# Mutational analysis of a minibinder against a Brevundimonas PadR family regulator

The binder covered a mostly helical surface of the target, a PadR family transcriptional regulator from an unclassified Brevundimonas, together with the strands and loops beside those helices. All structures and binding effects described here were computed, and none was measured.

Target sequence: MFGGRGGPGRRMFGPGDLRIVALALIEKEPRHGYDLIKAIETMFGGAYAPSPGVVYPTLSMLADEGLIAGIEDAAGKRIFSLTEAGQTWLDENRTAVDGVMQRMALAARLISGEQTPDVVKEALHTLRQAVIMKPGDWSDPETAKVVEALMKAVREISGQ

Starting binder, 64 residues: PSISEGIKSEADFFAVLARFARENGVSPEIIAGLLSGNDDDKEDALEEFAETYPDLYEDFMAQL

On the target, Tyr34, Pro52, Gly53, Tyr56 and Pro57 formed a largely nonpolar patch, bordered by polar residues including Ser51, Ser60, Asp64, Lys77 and Arg78. Every mutation was made in the binder. Each variant was built from and compared with the reference, meaning the best design up to that point.

## 1. Glu10 to Ala, Glu47 to Arg and Met61 to Leu

When these three mutations were put into the starting binder, predicted affinity fell sharply. In the reference, Glu10 in helix 1 lay against target Gly53, and Glu47 in helix 3 had no lasting contact. Met61 in helix 4 rested on target Tyr34, Pro52 and Tyr56, a site that the shorter, branched leucine may have filled poorly. The variant could not be placed reliably on the target, and no single mutation could be blamed.

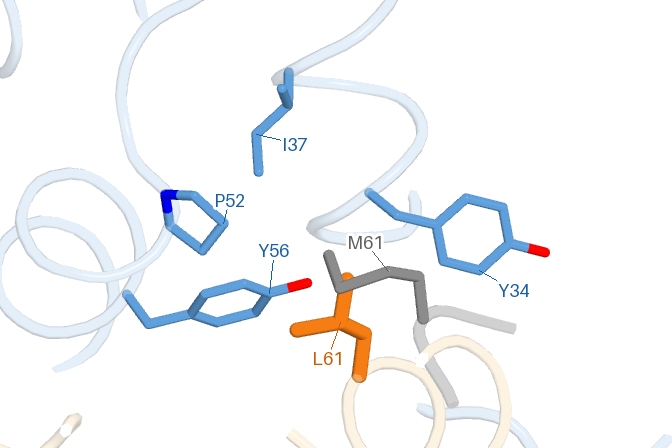
Met61 to Leu near target Tyr34, Ile37, Pro52 and Tyr56, with the old side chain in gray, the new one in orange and target residues in blue. The close-ups each come from a single predicted structure, whose polar contacts are dashed; the text follows the consensus of the predictions, so the two can differ.

## 2. Phe13 to Tyr

With tyrosine in place of Phe13, predicted binding dropped steeply. This helix 1 phenylalanine had pressed against target Pro52 and Gly53, and the variant had no dependable bound position. Because the only addition was a hydroxyl, the ring probably occupied a snug, nonpolar site that offered the new group neither room nor a hydrogen-bonding partner.

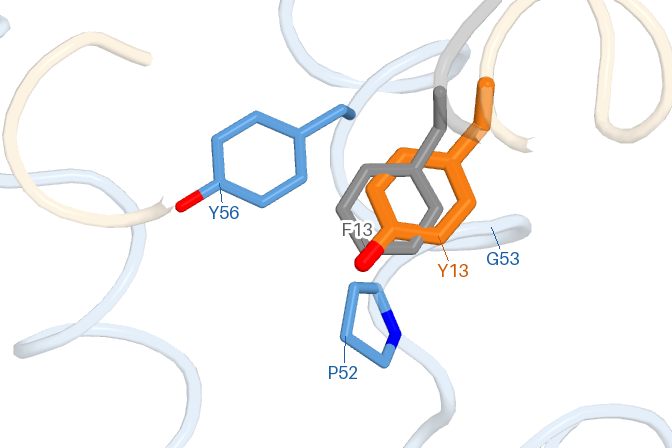
Phe13 to Tyr beside target Pro52, Gly53 and Tyr56.

## 3. Glu58 to Lys and Met61 to Leu

This pair was classified as strongly affinity-reducing in the predictions. Glu58 in helix 4 had touched and hydrogen-bonded to target Tyr34, so both mutations altered neighbors of the same ring, and one also reversed a charge. The binding arrangement became uncertain. Leu61 had now appeared in two much poorer variants, although never alone.

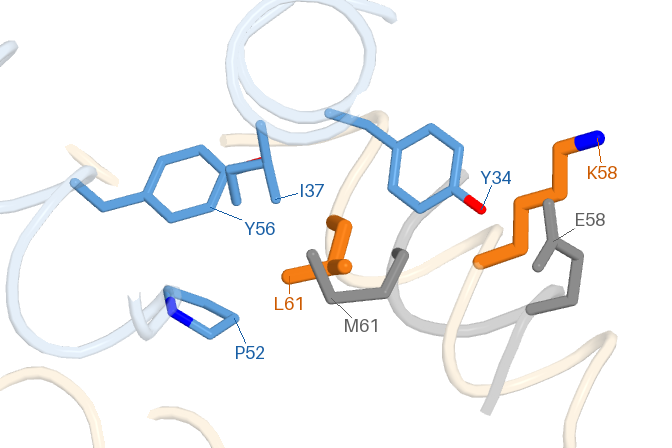
Glu58 to Lys and Met61 to Leu near target Tyr34, Pro52 and Tyr56.

## 4. Ser2 to His and Glu10 to Pro

In our computational screen, these mutations were predicted to strengthen binding. Ser2, in the N-terminal loop, had touched target Arg78 and formed a backbone hydrogen bond with target Glu72. His2 lay against both residues and hydrogen-bonded to the backbone of target Gly76. Pro10 kept the contact with target Gly53 and added target Pro57, while binder Ser4 left target Tyr56.

Proline is often favorable at the start of a helix, and its ring may have suited this nonpolar surface better than glutamate. The two contributions were not separated, and both mutations entered the new reference.

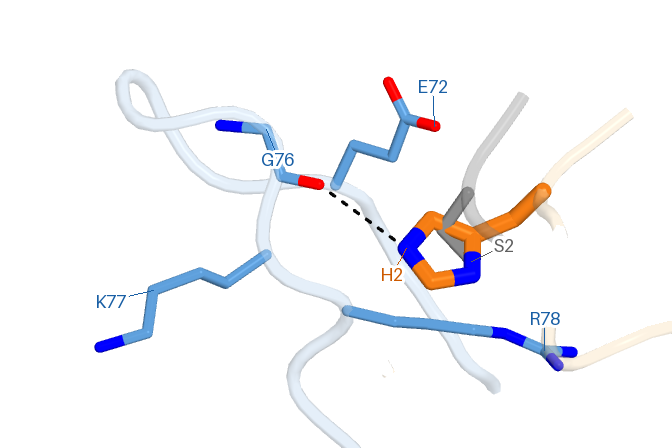
Ser2 to His among target Glu72, Gly76, Lys77 and Arg78.

## 5. Glu5 to Trp, Glu43 to Lys and Leu64 to Phe

This variant was predicted to bind far less avidly than the reference. Glu5 had leaned on target Arg78, Glu43 in helix 3 had hydrogen-bonded to target Ser51, and the C-terminal Leu64 had touched target Tyr56. No credible complex emerged, so the added aromatic bulk and the charge reversal both remained possible causes.

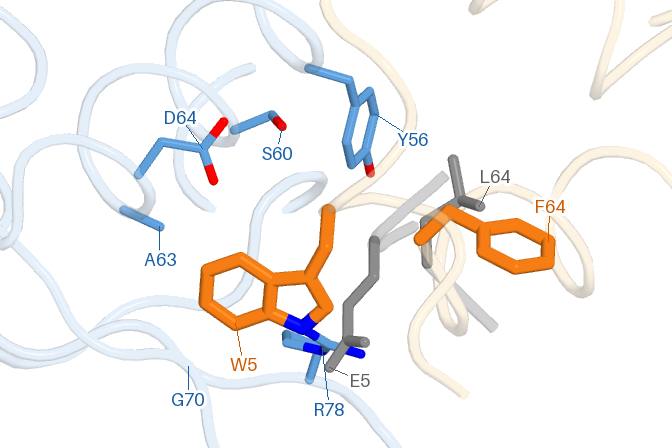
Glu5 to Trp and Leu64 to Phe near target Tyr56, Ser60, Asp64 and Arg78.

## 6. Ser4 to Thr, Ser9 to Lys and Glu43 to Arg

Introducing these mutations greatly lowered predicted affinity. In the reference, Ser4 hydrogen-bonded to target Arg78, Ser9 grazed target Gly53 and Pro57, and Glu43 bonded to target Ser51. The variant's placement was unresolved. As in variant 5, position 43 had become positive, which may have been unfavorable near the target's arginine-rich N-terminal segment.

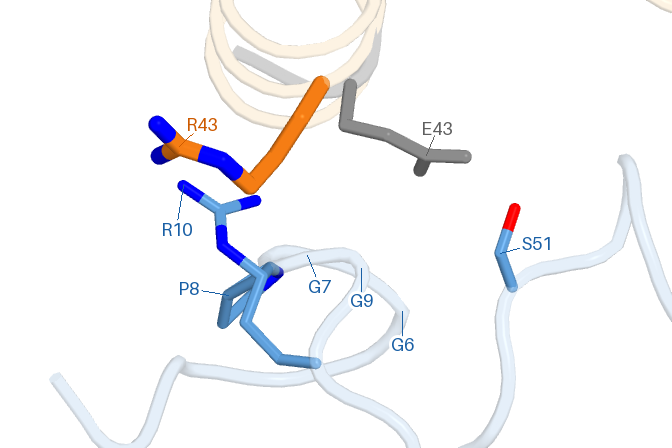
Glu43 to Arg, with the variant overlaid on the earlier design's pose, near target Gly6 to Arg10 and Ser51.

## 7. Glu43 to Gln and Ala50 to Pro

With both helix 3 mutations in place, computed binding fell. Gln43 did not keep the hydrogen bond to target Ser51, suggesting that a carboxylate was the better acceptor. Position 50 had no stable contact before or after, but proline could have distorted the helix.

Binder Glu5 gained a salt bridge with target Arg78. However, binder His2, Phe13 and Asp40 lost their respective links to target Gly76, Tyr56 and Arg10.

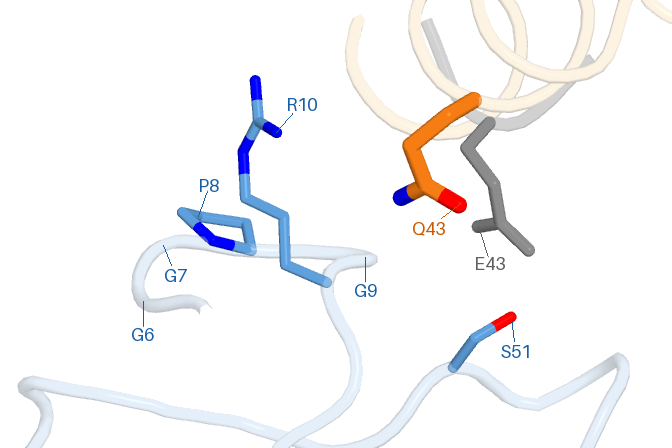
Glu43 to Gln beside target Ser51 and the segment from Gly6 to Arg10.

## 8. Leu46 to Phe and Glu47 to Asp

The predictions classed this helix 3 pair as affinity-reducing. Phe46 touched target Pro52 as leucine had, so the larger side chain found no new partner. The shorter Asp47 gave up a faint contact with target Gly4, Arg5 and Gly6, and the salt bridge from binder Asp40 to target Arg10 disappeared. Either mutation may have shifted the helix.

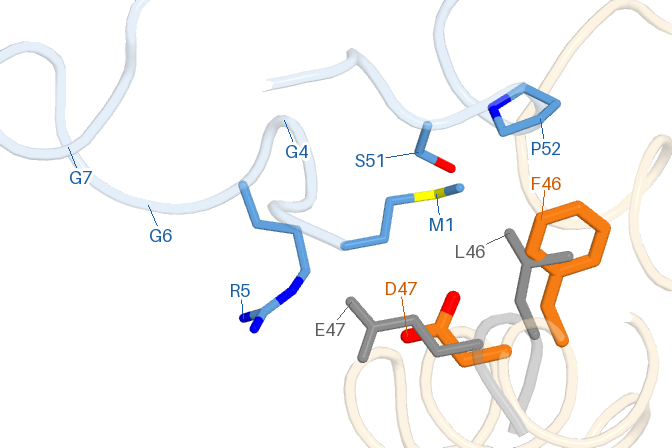
Leu46 to Phe and Glu47 to Asp near target Gly4, Arg5, Gly6, Ser51 and Pro52.

## 9. His2 to Tyr and Ser4 to Asp

These two loop mutations were predicted to weaken binding. Tyr2 retained none of histidine's contacts with target Glu72, Gly76 and Arg78. Asp4 replaced serine's hydrogen bond to target Arg78 with a salt bridge, and binder Ile3 settled against target Arg78 and Phe80. These gains apparently did not offset the losses, which also included binder Glu5 on target Arg78 and binder Asp40 with target Arg10.

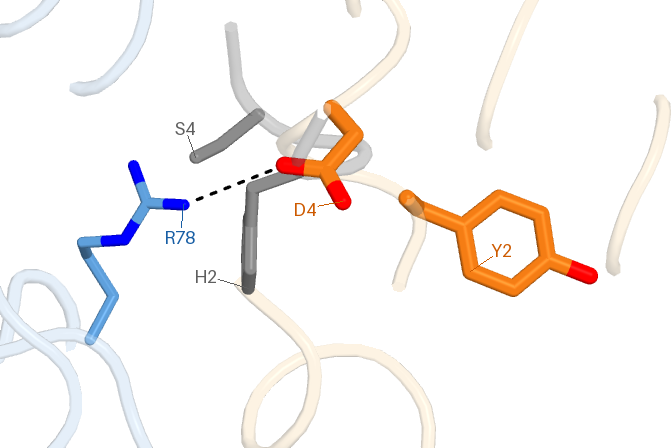
His2 to Tyr and Ser4 to Asp at target Arg78, with the old binder overlaid on the new pose.

## 10. Glu48 to Arg and Gln63 to Tyr

This variant was expected to bind more avidly than the reference. Neither original residue had a persistent target contact, and Arg48 in helix 3 made none either. Tyr63 in helix 4 only brushed target His32, Gly76 and Lys77, but neighboring binder Ala62 gained a backbone hydrogen bond to target His32. The end of helix 4 may have been better seated, although these small changes explained the result only partly. Both mutations were carried forward.

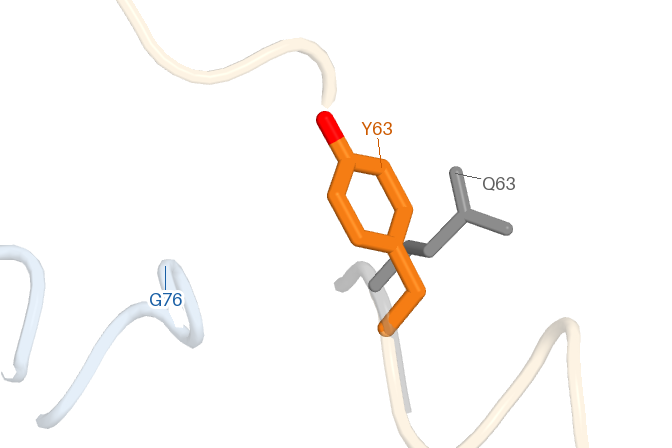
Gln63 to Tyr near target Gly76.

## 11. Glu29 to Arg and Met61 to Phe

When this pair was put into the binder, modelled affinity fell. Position 29 in helix 2 stayed clear of the target. Phe61 kept methionine's partners, target Tyr34, Pro52 and Tyr56, but the contacts around it changed. Binder Tyr57 came against target Tyr34, binder Glu58 lost both its packing and its hydrogen bond there, and binder Ala62 lost its bond to target His32.

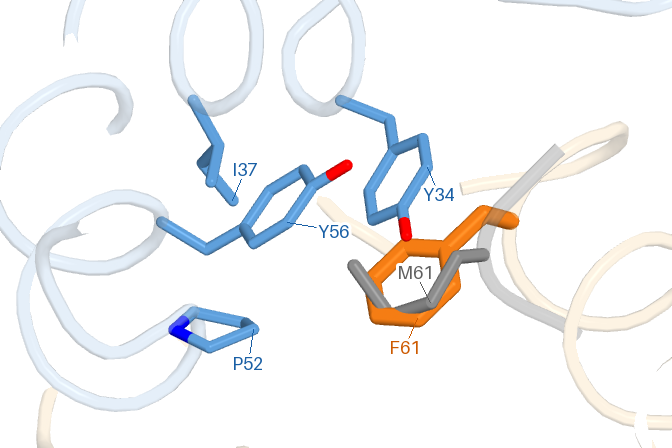
Met61 to Phe among target Tyr34, Ile37, Pro52 and Tyr56.

## 12. Ser9 to Thr and Met61 to Phe

With these mutations in place, predicted binding declined. Thr9, in the loop before helix 1, skimmed target Gly53 and Pro57 just as serine had. Phe61 kept the same partners, and the changes at binder Tyr57, Glu58 and Ala62 matched those in variant 11. This repetition implicated the shared mutation. Flexible, unbranched methionine probably fitted among the target's rings better than either phenylalanine or leucine.

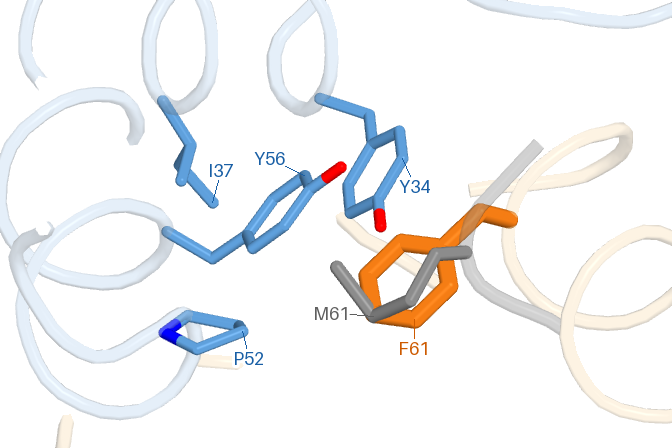
Met61 to Phe against target Tyr34, Pro52 and Tyr56.

## 13. Ser9 to Thr, Ala32 to Arg and Ala62 to Glu

This combination was classified as affinity-enhancing in the predictions. Thr9 again made only a glancing contact, and position 32 in helix 2 remained off the interface. In helix 4, Glu62 formed a salt bridge with target Lys77 in place of alanine's backbone bond to target His32, while binder Asp44 lost a salt bridge with target Arg5. The longer reach at position 62 was a plausible source of the gain, but it was not tested separately. All three mutations joined the reference.

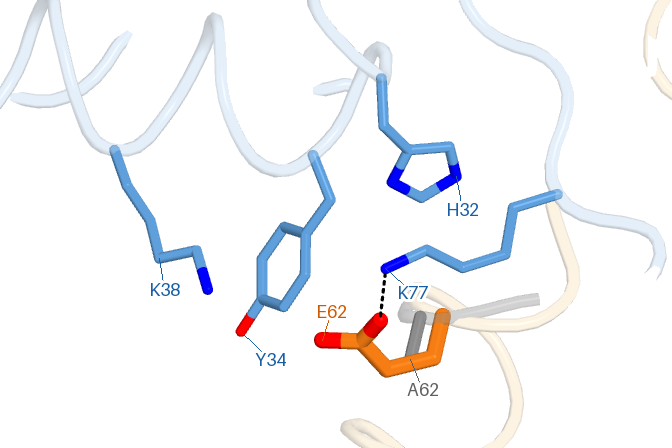
Ala62 to Glu near target His32, Tyr34, Lys38 and Lys77.

## 14. Leu46 to Asn

In the screen, this single mutation was predicted to strengthen binding. Leucine had rested on target Pro52, whereas asparagine scarcely reached it. Elsewhere, binder His2 and Lys8 gained hydrogen bonds to target Arg78 and Ser60, respectively, and binder Phe14 met target Gly53. Binder Glu5 lost its packing on target Arg78, and binder Glu58 its hydrogen bond to target Tyr34.

A smaller, polar residue at position 46 may have let the rest of the binder settle more favorably, which would also fit the poorer result with Phe46 in variant 8. This variant became the reference.

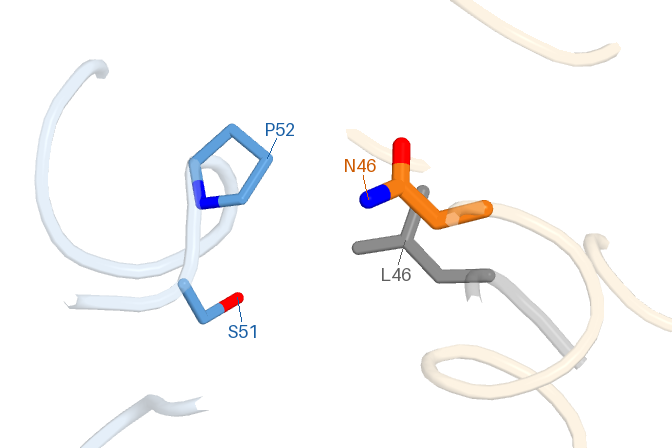
Leu46 to Asn beside target Ser51 and Pro52.

## 15. Ser4 to Tyr, Glu5 to Trp and Leu64 to Val

This variant was expected to bind much less avidly than the reference. Tyr4 lay against target Arg78 and Phe80 but lacked serine's hydrogen bond. Trp5 lost the backbone bond that Glu5 had made to target Ser60, while Val64 still touched target Tyr56. Binder His2 detached from target Arg78, binder Glu58 lost a salt bridge with target Lys38, and binder Glu62 gained a contact with target His32. The two large aromatics may have displaced the N-terminal loop, although Val64 could also have contributed.

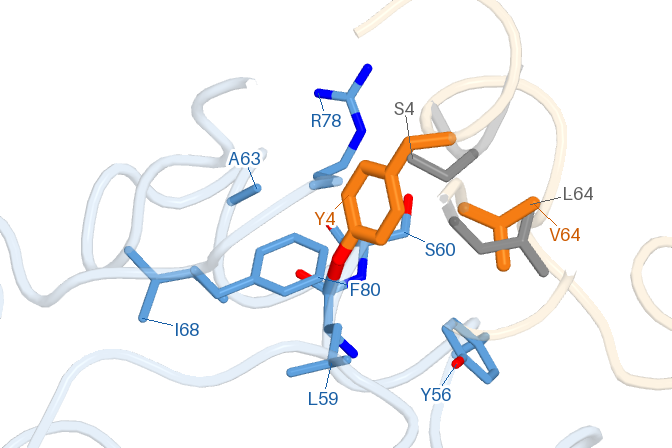
Ser4 to Tyr and Leu64 to Val near target Tyr56, Ser60, Arg78 and Phe80.

## 16. Ser4 to Thr

Putting threonine alone at position 4 lowered predicted affinity. The hydrogen bond to target Arg78 vanished, leaving only marginal contact with target Tyr56, Ser60 and Arg78, although binder Asp40 gained a contact with target Arg5. Threonine retains a hydroxyl, so its extra methyl group probably hindered the required geometry. A preference for a small hydrogen-bonding residue would fit the aspartate and tyrosine variants too.

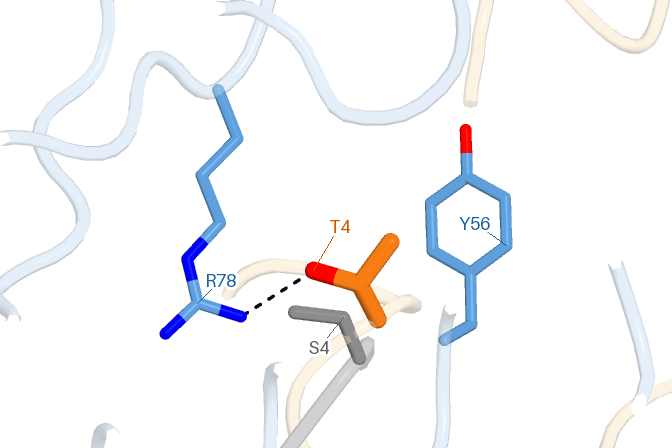
Ser4 to Thr near target Tyr56 and Arg78.

## 17. Glu62 to Leu

With leucine at position 62, predicted binding stayed about level. Leu62 kept glutamate's packing on target Tyr34 and Lys77 and its main-chain hydrogen bond with target Arg78, and it also reached target His32. The salt bridge to target Lys77 was lost, as was that between binder Glu58 and target Lys38. Added packing and the removal of a negative charge near target Asp35 may have compensated. The reference kept Glu62.

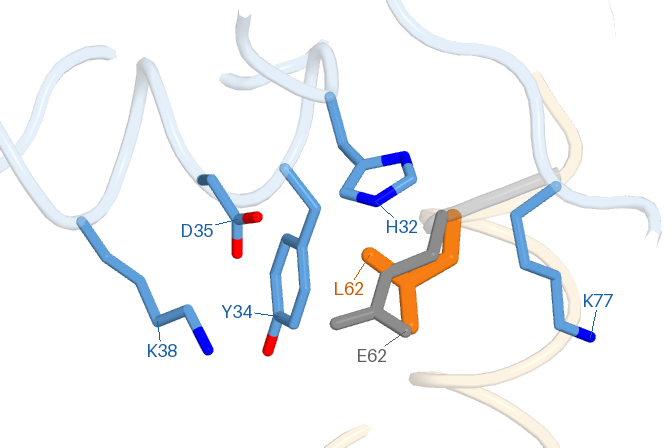
Glu62 to Leu among target His32, Tyr34, Asp35, Lys38 and Lys77.

## The best design and what the predictions favor

Variant 14 was the best design overall. Its interface was modelled with confidence, and it was predicted to bind far better than the starting binder. It carried His2, Thr9, Pro10, Arg32, Asn46, Arg48, Glu62 and Tyr63.

Final binder: PHISEGIKTPADFFAVLARFARENGVSPEIIRGLLSGNDDDKEDANERFAETYPDLYEDFMEYL

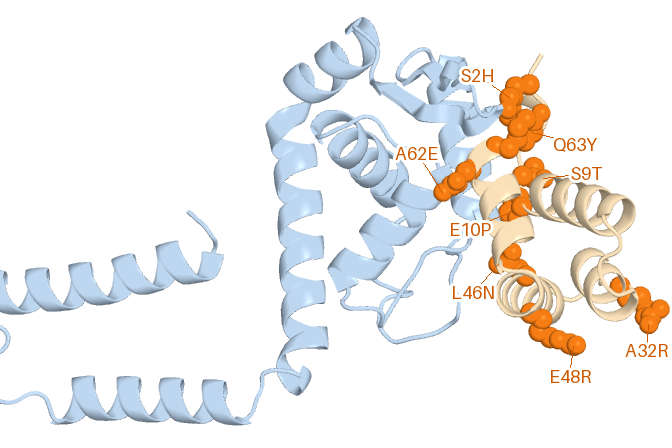
The final complex, with the target in pale blue, the binder in pale orange and side chains that differ from the start as orange spheres.

The predictions favored a closely fitted nonpolar center. Binder Phe13 covered target Pro52, Gly53 and Tyr56, and flexible Met61 lay across target Tyr34, Pro52 and Tyr56. Binder Ile7, Pro10, Phe14, Tyr57 and Leu64 extended this packing, although Ile7, Phe14 and Tyr57 were never varied.

Around that center, they favored specific polar partners: binder His2 and a small Ser4 for target Arg78, and an acidic Glu43 for target Ser51. Binder Lys8, also never varied, paired with target Ser60 and Asp64, and binder Glu58 with target Lys38. Position 62 accepted either glutamate or leucine against target Tyr34 and Lys77, and position 46 did better with asparagine than with leucine.

The clearest changes to avoid were a hydroxyl on Phe13 and branching at Ser4, each tested alone. Evidence from combined mutations also argued against replacing Met61, removing the negative charge at position 43, or placing bulky aromatics at positions 2, 4, 5 and 46.